# Tuning a nanobody against a DUF465 protein

The target is a DUF465 domain-containing protein from an Alphaproteobacteria bacterium.

Target sequence: MNAEREHKHLAQTDRHIAELKKDIARQWQIIEELSMGGQPLHEAISMLRLLKDHLRIMERHRQSILDELRSDRA

Starting nanobody, numbered sequentially along the chain: QVQLAESGGGLVQAGGSLRLSCAASGRTEGLINMGWFRQAPGKERDFVAGIFLYSGKTYYADSVKGRFTITRDNYKNTLYLQMDSLKPEDTAVYYCKGEMIDLARGTSSDVWGQGTLVTVSS

Folding the sequences together gives this model.
């Protein structure tokens, strides 16, 4: 039975998701600062897209762990 | 698309107060700042006050510092401008503006409201 391992994986995944959300929030602030200074935004927006894509992947991983936990209880 | 809708304009005596509202609706992801501009008859549209939505930093034109306060309701996506100690010189159409990031193109663009008239009588 791997339910304990799946709960550990869930906790790790939630920690990574929280860190990534923090990085996304910081990236929005970088974009704001560049905009205030009249600086080009393209590279900073591209980084934001990358971070958001990574978050989407991590959210899918989280859902997969939750699905495994449900199957173990059936 | 995002839409901006201003309200709260009207006629007020010099020394009085008004509170303007700007409601953002639609696809608001990508808004990075919002602000207020004003245009008196025969003049260019001038900056009044702004707020950066992620940092919360506010900034004001010198002509309104100490009299106007910009605030935001995060839950309602609504921007407010509290205008105190109003002067006849504050008479203008007030516009809400937002800066939208287009994540797919890596660019930004401005979104404007319809404007609300503020008249300050002496």
């Amino acid at each position: 039975m791997n339910a304990e391992r799946e709960h550990k994986h869930l906790a790790q995944t939630d920690r990574h998701i929280a860190e990534l959300k923090k990085d996304i929030a910081r990236q929005w602030q970088i974009i704001e600062e560049l905009s205030m200074g009249g600086q080009p935004l393209h590279e900073a927006i591209s980084m934001l897209r990358l971070l958001k894509d990574h978050l989407r992947i991590m959210e899918r991983h989280r859902q997969s762990i939750l699905d495994e936990l449900r199957s173990d209880r059936a | 698309q995002v839409q901006l809708a201003e309200s709260g304009g009207g006629l007020v005596q010099a020394g009085g107060s008004l509170r303007l509202s700007c409601a953002a609706s639609g696809r608001t992801e990508g808004l990075i700042n919002m602000g207020w501009f004003r245009q008196a008859p025969g003049k260019e549209r001038d900056f009044v006050a702004g707020i950066f939505l992620y940092s919360g930093k506010t900034y004001y034109a010198d002509s309104v510092k100490g009299r106007f306060t910009i605030t935001r309701d995060n839950y309602k996506n609504t921007l407010y401008l509290q205008m105190d100690s109003l002067k006849p010189e504050d008479t203008a159409v007030y516009y809400c503006k937002g800066e939208m990031i287009d994540l797919a193109r890596g660019t930004s663009s401005d979104v404007w409201g319809q404007g609300t008239l503020v008249t300050v009588s002496s």

All structures and outcomes here are computed predictions, not measurements.

## 1. E29D

Problem: Does the E29D candidate gain or lose affinity for the target?

Solution: Neither; predicted affinity is about the same, so the starting nanobody remains the parent sequence. In CDR1, Glu29 forms a salt bridge with target Lys52, whereas the shorter Asp only grazes target Trp28. Binder Ile101 also loses target Ile31, but two new CDR3 backbone hydrogen bonds may compensate.

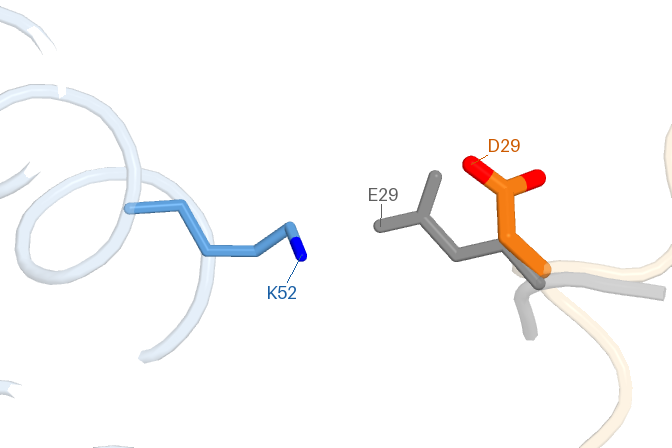
E29D beside target Lys52, with the old side chain gray, the new one orange and the target's residues blue. Here and below, any dashes link polar atoms that lie close in one sampled model; the text follows the consensus of the predictions, so the two can differ.

## 2. N33R+Y54K

Problem: Does N33R+Y54K help or harm binding?

Solution: It helps, by prediction, and this candidate becomes the parent sequence. In CDR1, Asn33 hardly reaches target Ser35, while the longer Arg hydrogen-bonds to both its side chain and its backbone. In CDR2, Lys54 keeps the tyrosine's contacts with target Trp28 and Glu32. The new bonds are a plausible cause, though neither change is tested alone.

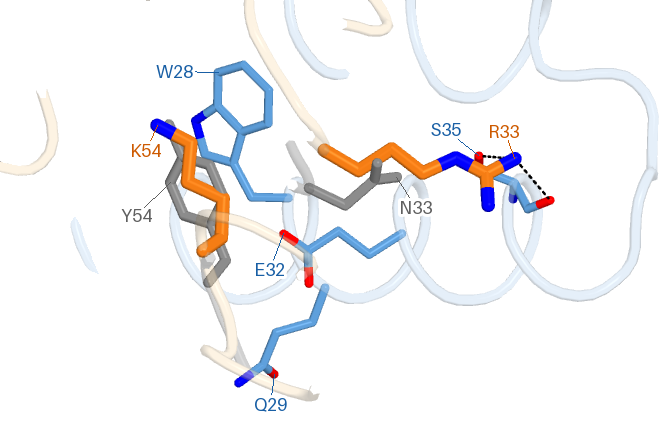
N33R+Y54K with target Trp28, Gln29, Glu32 and Ser35.

## 3. F52S+L103M

Problem: Does F52S+L103M strengthen the binder's hold?

Solution: No, modelled binding gets weaker, and both changes are dropped. In CDR2, Ser52 trades phenylalanine's packing against target Glu32 and Met36 for a hydrogen bond to Glu32, while two neighbors lose their backbone bonds to that glutamate. In CDR3, Met103 gains target Ile45 but stops packing against Arg49 and Lys52. Either loss could matter.

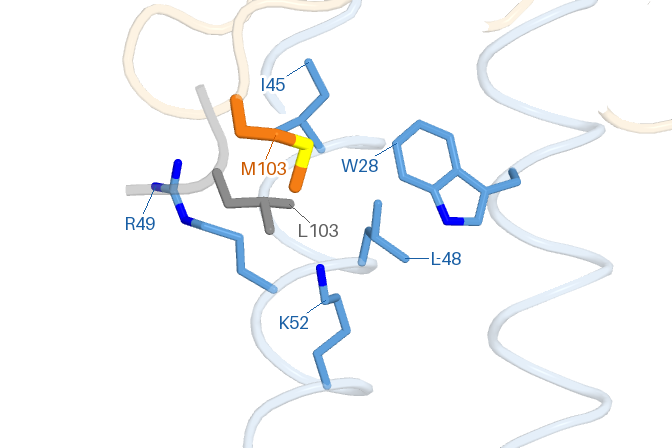
L103M among target Trp28, Ile45, Leu48, Arg49 and Lys52.

## 4. R33Q+K57Y

Problem: What is the verdict on R33Q+K57Y?

Solution: It is predicted to be detrimental, so the parent sequence stands. Binder Gln33 lies against target Trp28 instead of bonding to Ser35, and CDR2 position 57 moves from target Met36 to Ser35 and Leu41. The whole nanobody sits differently, making it hard to blame any one contact.

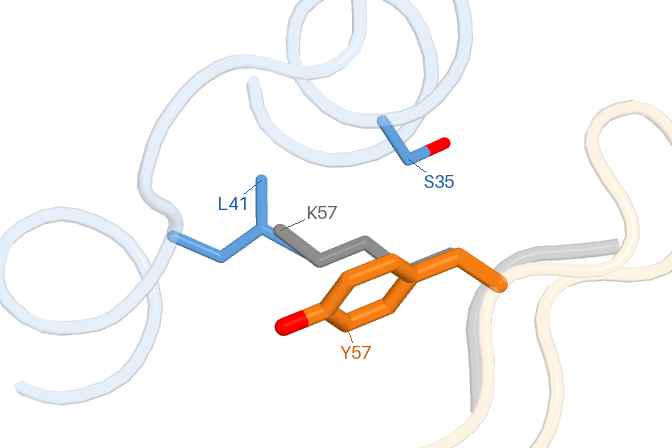
K57Y near target Ser35 and Leu41, with the old binder laid onto the new pose.

## 5. E29F+S55D

Problem: Does the nanobody bind better with E29F+S55D?

Solution: No, it is expected to bind worse, and neither change is kept. Ser55 in CDR2 makes two hydrogen bonds with target Glu32; Asp instead puts a negative charge beside that acid. Repulsion probably explains why binder Leu53 and Lys54 lose their bonds to it too. Binder Phe29 finds no stable contact, where Glu only brushes target Trp28, and may also contribute.

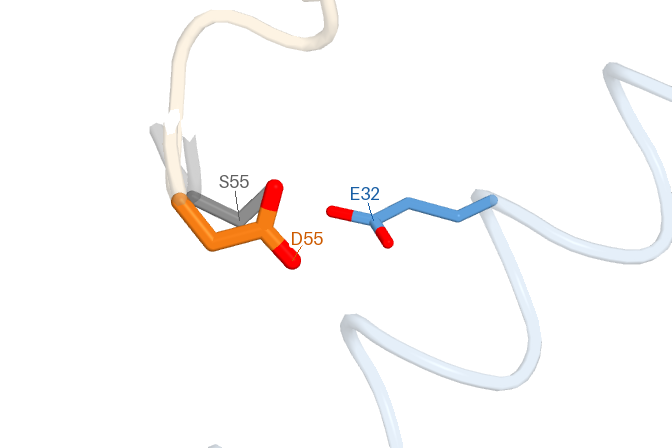
S55D beside target Glu32, with the old binder overlaid on the new pose.

## 6. L103W

Problem: Is affinity gained or lost with L103W?

Solution: Predicted affinity rises, and Trp103 joins the parent sequence. Like leucine, it rests against target Leu48, Arg49 and Lys52 and makes a backbone hydrogen bond with Arg49, but it also reaches Ile45. The broad indole ring likely covers more of this helical patch, where the long stems of arginine and lysine add nonpolar surface. As the only change, it earns the credit.

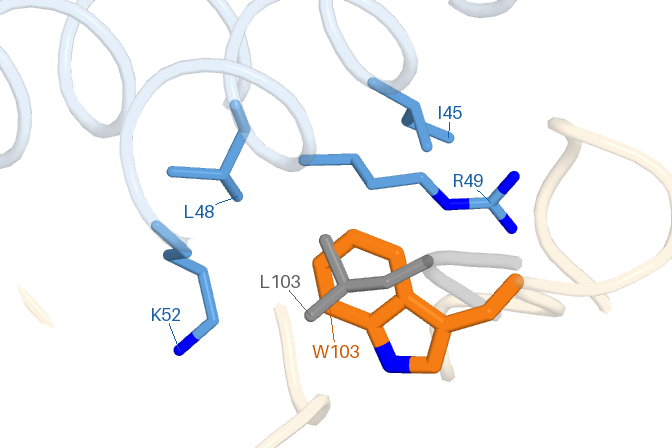
L103W with target Ile45, Leu48, Arg49 and Lys52.

## 7. F52H+L53Y

Problem: Is binding helped or harmed by F52H+L53Y?

Solution: Computed binding is harmed, and the pair is set aside. Binder His52 still meets target Glu32 and Met36, and Tyr53, like leucine, only skims Glu32. The contacts do not explain the decline, though a more polar ring may suit the methionine less well.

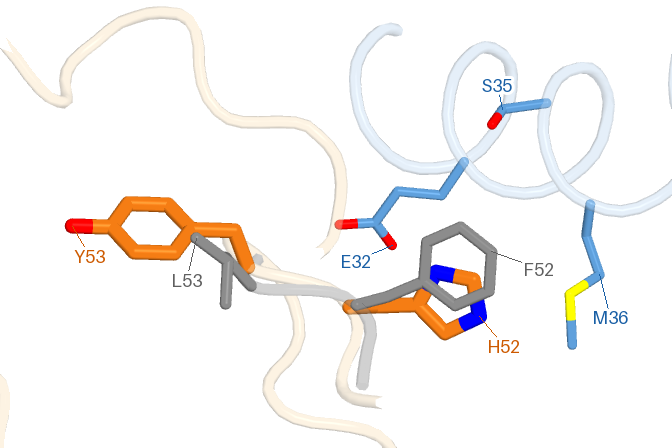
F52H+L53Y near target Glu32, Ser35 and Met36.

## 8. I32Y+I101L

Problem: Does I32Y+I101L tighten the grip on the target?

Solution: No, predicted binding gets far weaker, and the parent sequence stays. In CDR1, Tyr32 contacts target Trp28, Ile31 and Ser35, where isoleucine meets Ile31 and Glu32. In CDR3, Leu101 adds target Ile31, but Glu99 loses its hydrogen bond to target Ser35. The new shapes may crowd this area, so touching more residues need not mean a better fit.

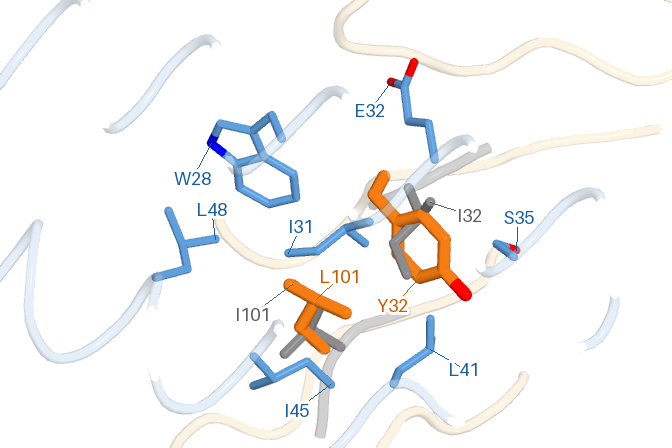
I32Y+I101L amid target residues including Trp28, Ile31, Glu32, Ser35 and Ile45.

## 9. M100V+G106A

Problem: What is the verdict on M100V+G106A?

Solution: The predicted effect is beneficial, and both CDR3 changes enter the parent sequence. Gly106 makes only glancing contact, whereas Ala106 nestles against target His42, Ile45 and Ser46 and forms a backbone hydrogen bond with His42. Its methyl group may fill a gap and steady the loop. Neither Met100 nor Val100 touches the target consistently, but an indirect contribution remains possible.

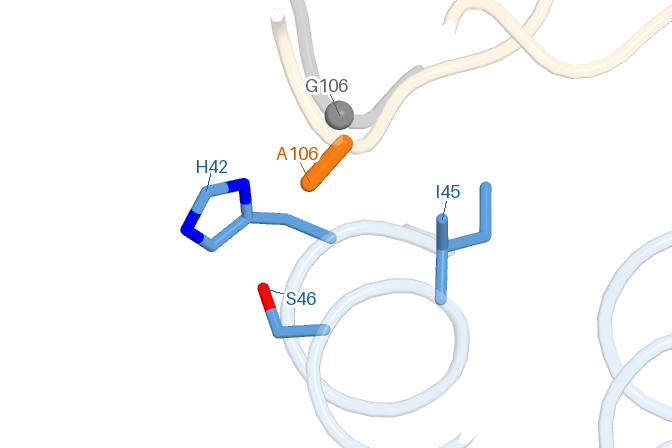
G106A with target His42, Ile45 and Ser46.

## 10. E29D+A104G

Problem: Is binding better with E29D+A104G?

Solution: No, it is modelled as about the same, and neither change is retained. Binder position 29 stays at the fringe of the interface. In CDR3, Gly104 gains a backbone hydrogen bond with target Arg49, which alanine merely brushes, without evident benefit.

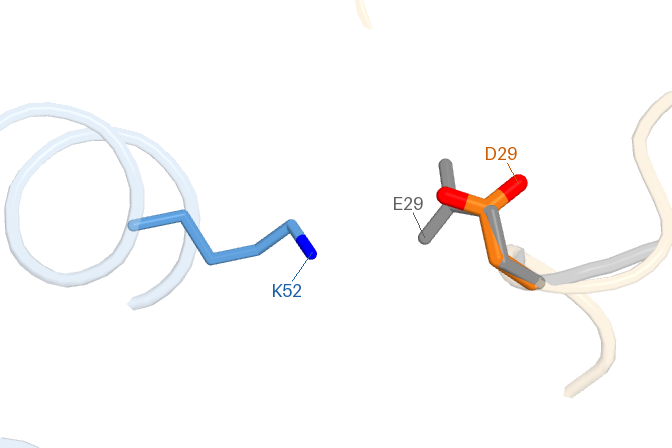
E29D near target Lys52.

## 11. K54Y+W103I

Problem: Does the K54Y+W103I candidate gain or lose affinity?

Solution: It loses predicted affinity and is discarded. Binder Ile103 picks up target Trp28 but gives up Ile45 and the backbone bond with Arg49. Restoring binder Tyr54 adds packing against target Glu32. Given candidate 6, removing the tryptophan is the likelier cause.

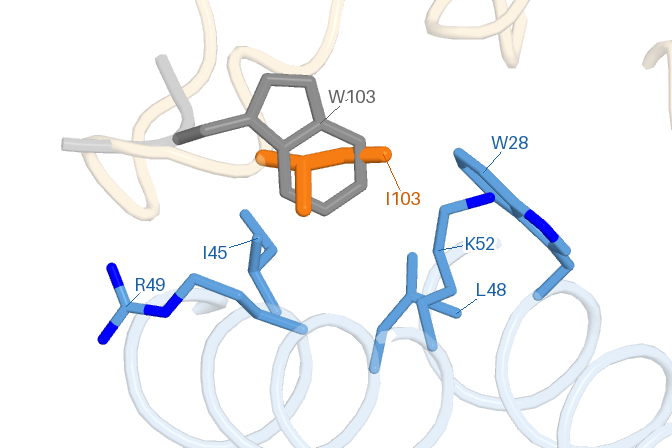
W103I among target Trp28, Ile45, Leu48, Arg49 and Lys52.

## 12. K57R

Problem: Does K57R help or harm binding?

Solution: Neither, really, according to the prediction, so the parent sequence keeps Lys57. That lysine has no lasting target contact, and arginine only just reaches target Met36. Keeping the same charge at the edge of the site appears to matter little.

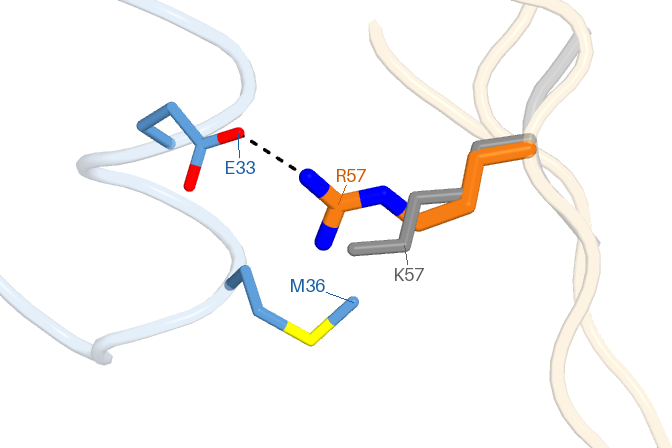
K57R with target Glu33 and Met36.

## 13. E29D+R105S

Problem: Does E29D+R105S strengthen the binder's hold?

Solution: No, computed binding stays roughly level, and the parent sequence is unchanged. Binder positions 29 and 105 touch the target only lightly, before and after. Nearby in CDR3, Ala104 gains a backbone bond with target Arg49 while Ala106 loses packing against target His42, perhaps an even trade.

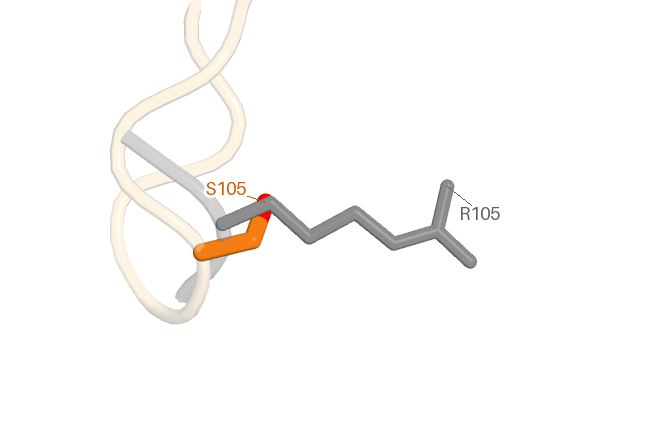
R105S, with no target residue close enough to draw.

## 14. K57R+R105S

Problem: What is the verdict on K57R+R105S?

Solution: It is neutral in the prediction and is not carried forward. Binder Arg57 now forms a salt bridge with target Glu33, and Ser105 makes a backbone bond with target His42, which Arg105 only grazes. Binder Ala104 and Ala106 repeat the previous trade. Polar contacts at the rim may do little more than replace interactions with water.

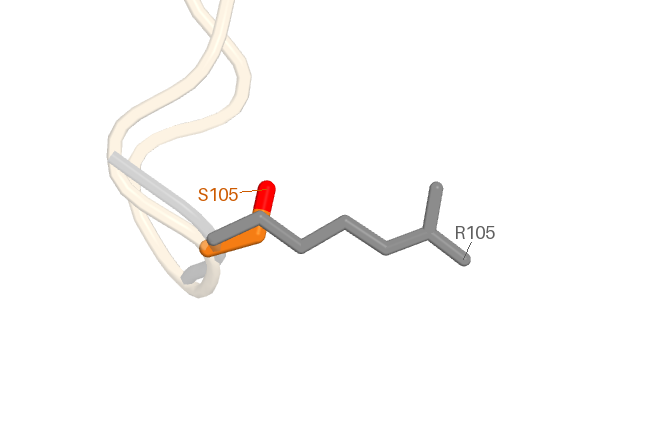
R105S in this pair, with no target residue within drawing range.

## 15. R105S

Problem: Does the nanobody bind better with R105S alone?

Solution: No, expected binding is about the same, so Arg105 stays. Backbone bonds again form with target His42 and Arg49, and binder Ala106 again stops packing against His42. With no second change present, this reshuffling traces to the serine.

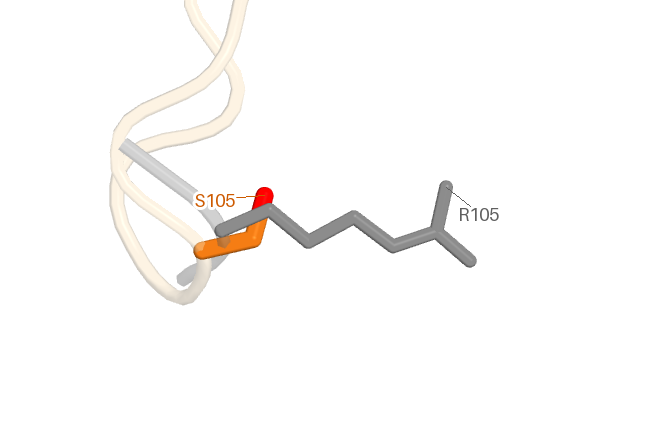
The single change R105S, with no target residue near enough to show.

## 16. F52V+S108N

Problem: Is affinity gained or lost with F52V+S108N?

Solution: Predicted affinity falls, and the parent sequence stands. Binder Val52 still contacts target Glu32 and Met36, and Asn108 in CDR3 settles against target Leu41, which serine only skims. However, binder Ser55 loses its hydrogen bonds to Glu32, and Trp103 loses packing against target Arg49. Either change may shift the loops enough to disturb these contacts.

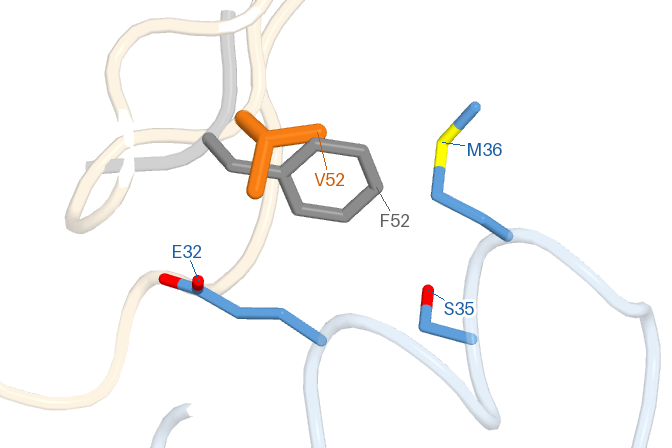
F52V with target Glu32, Ser35 and Met36.

## What this target wants

The best design is candidate 9, carrying N33R+Y54K+M100V+L103W+G106A, and it is predicted to bind far better than the starting nanobody.

Final sequence: QVQLAESGGGLVQAGGSLRLSCAASGRTEGLIRMGWFRQAPGKERDFVAGIFLKSGKTYYADSVKGRFTITRDNYKNTLYLQMDSLKPEDTAVYYCKGEVIDWARATSSDVWGQGTLVTVSS

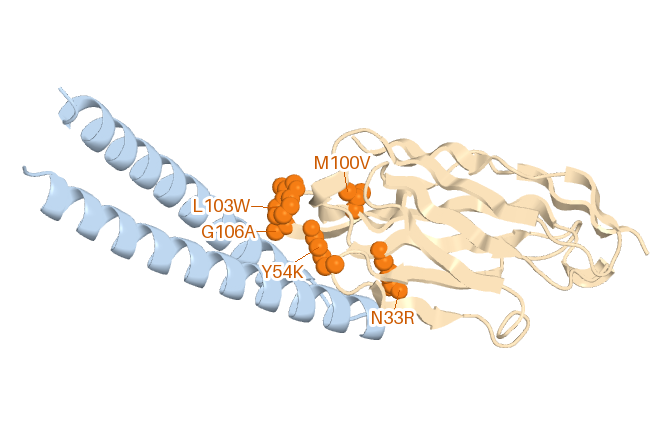
The final complex, with the target pale blue, the binder pale orange and side chains that differ from the start as orange spheres.

Along the target's helical stretch from His42 to Lys52, the predictions favor nonpolar CDR3 side chains supported by backbone hydrogen bonds. A large aromatic at binder position 103 has the clearest evidence. A small alanine at 106 also appears to fit, though it is tested only alongside Val100.

From target Trp28 to Met36, they favor a mix of packing and hydrogen bonding. Binder Ile32, Phe52, Tyr59 and Ile101 supply nonpolar surface. Binder Arg33 and Glu99 offer long polar side chains to target Ser35, while binder Lys54, through a backbone bond, and the small, neutral Ser55 hold target Glu32.

The predictions discourage an acid at binder position 55, replacing Phe52, shortening Arg33 to glutamine and especially I32Y+I101L, although each warning rests on paired changes. The peripheral changes E29D, K57R, A104G and R105S leave predicted binding about the same, even when they add a hydrogen bond or salt bridge.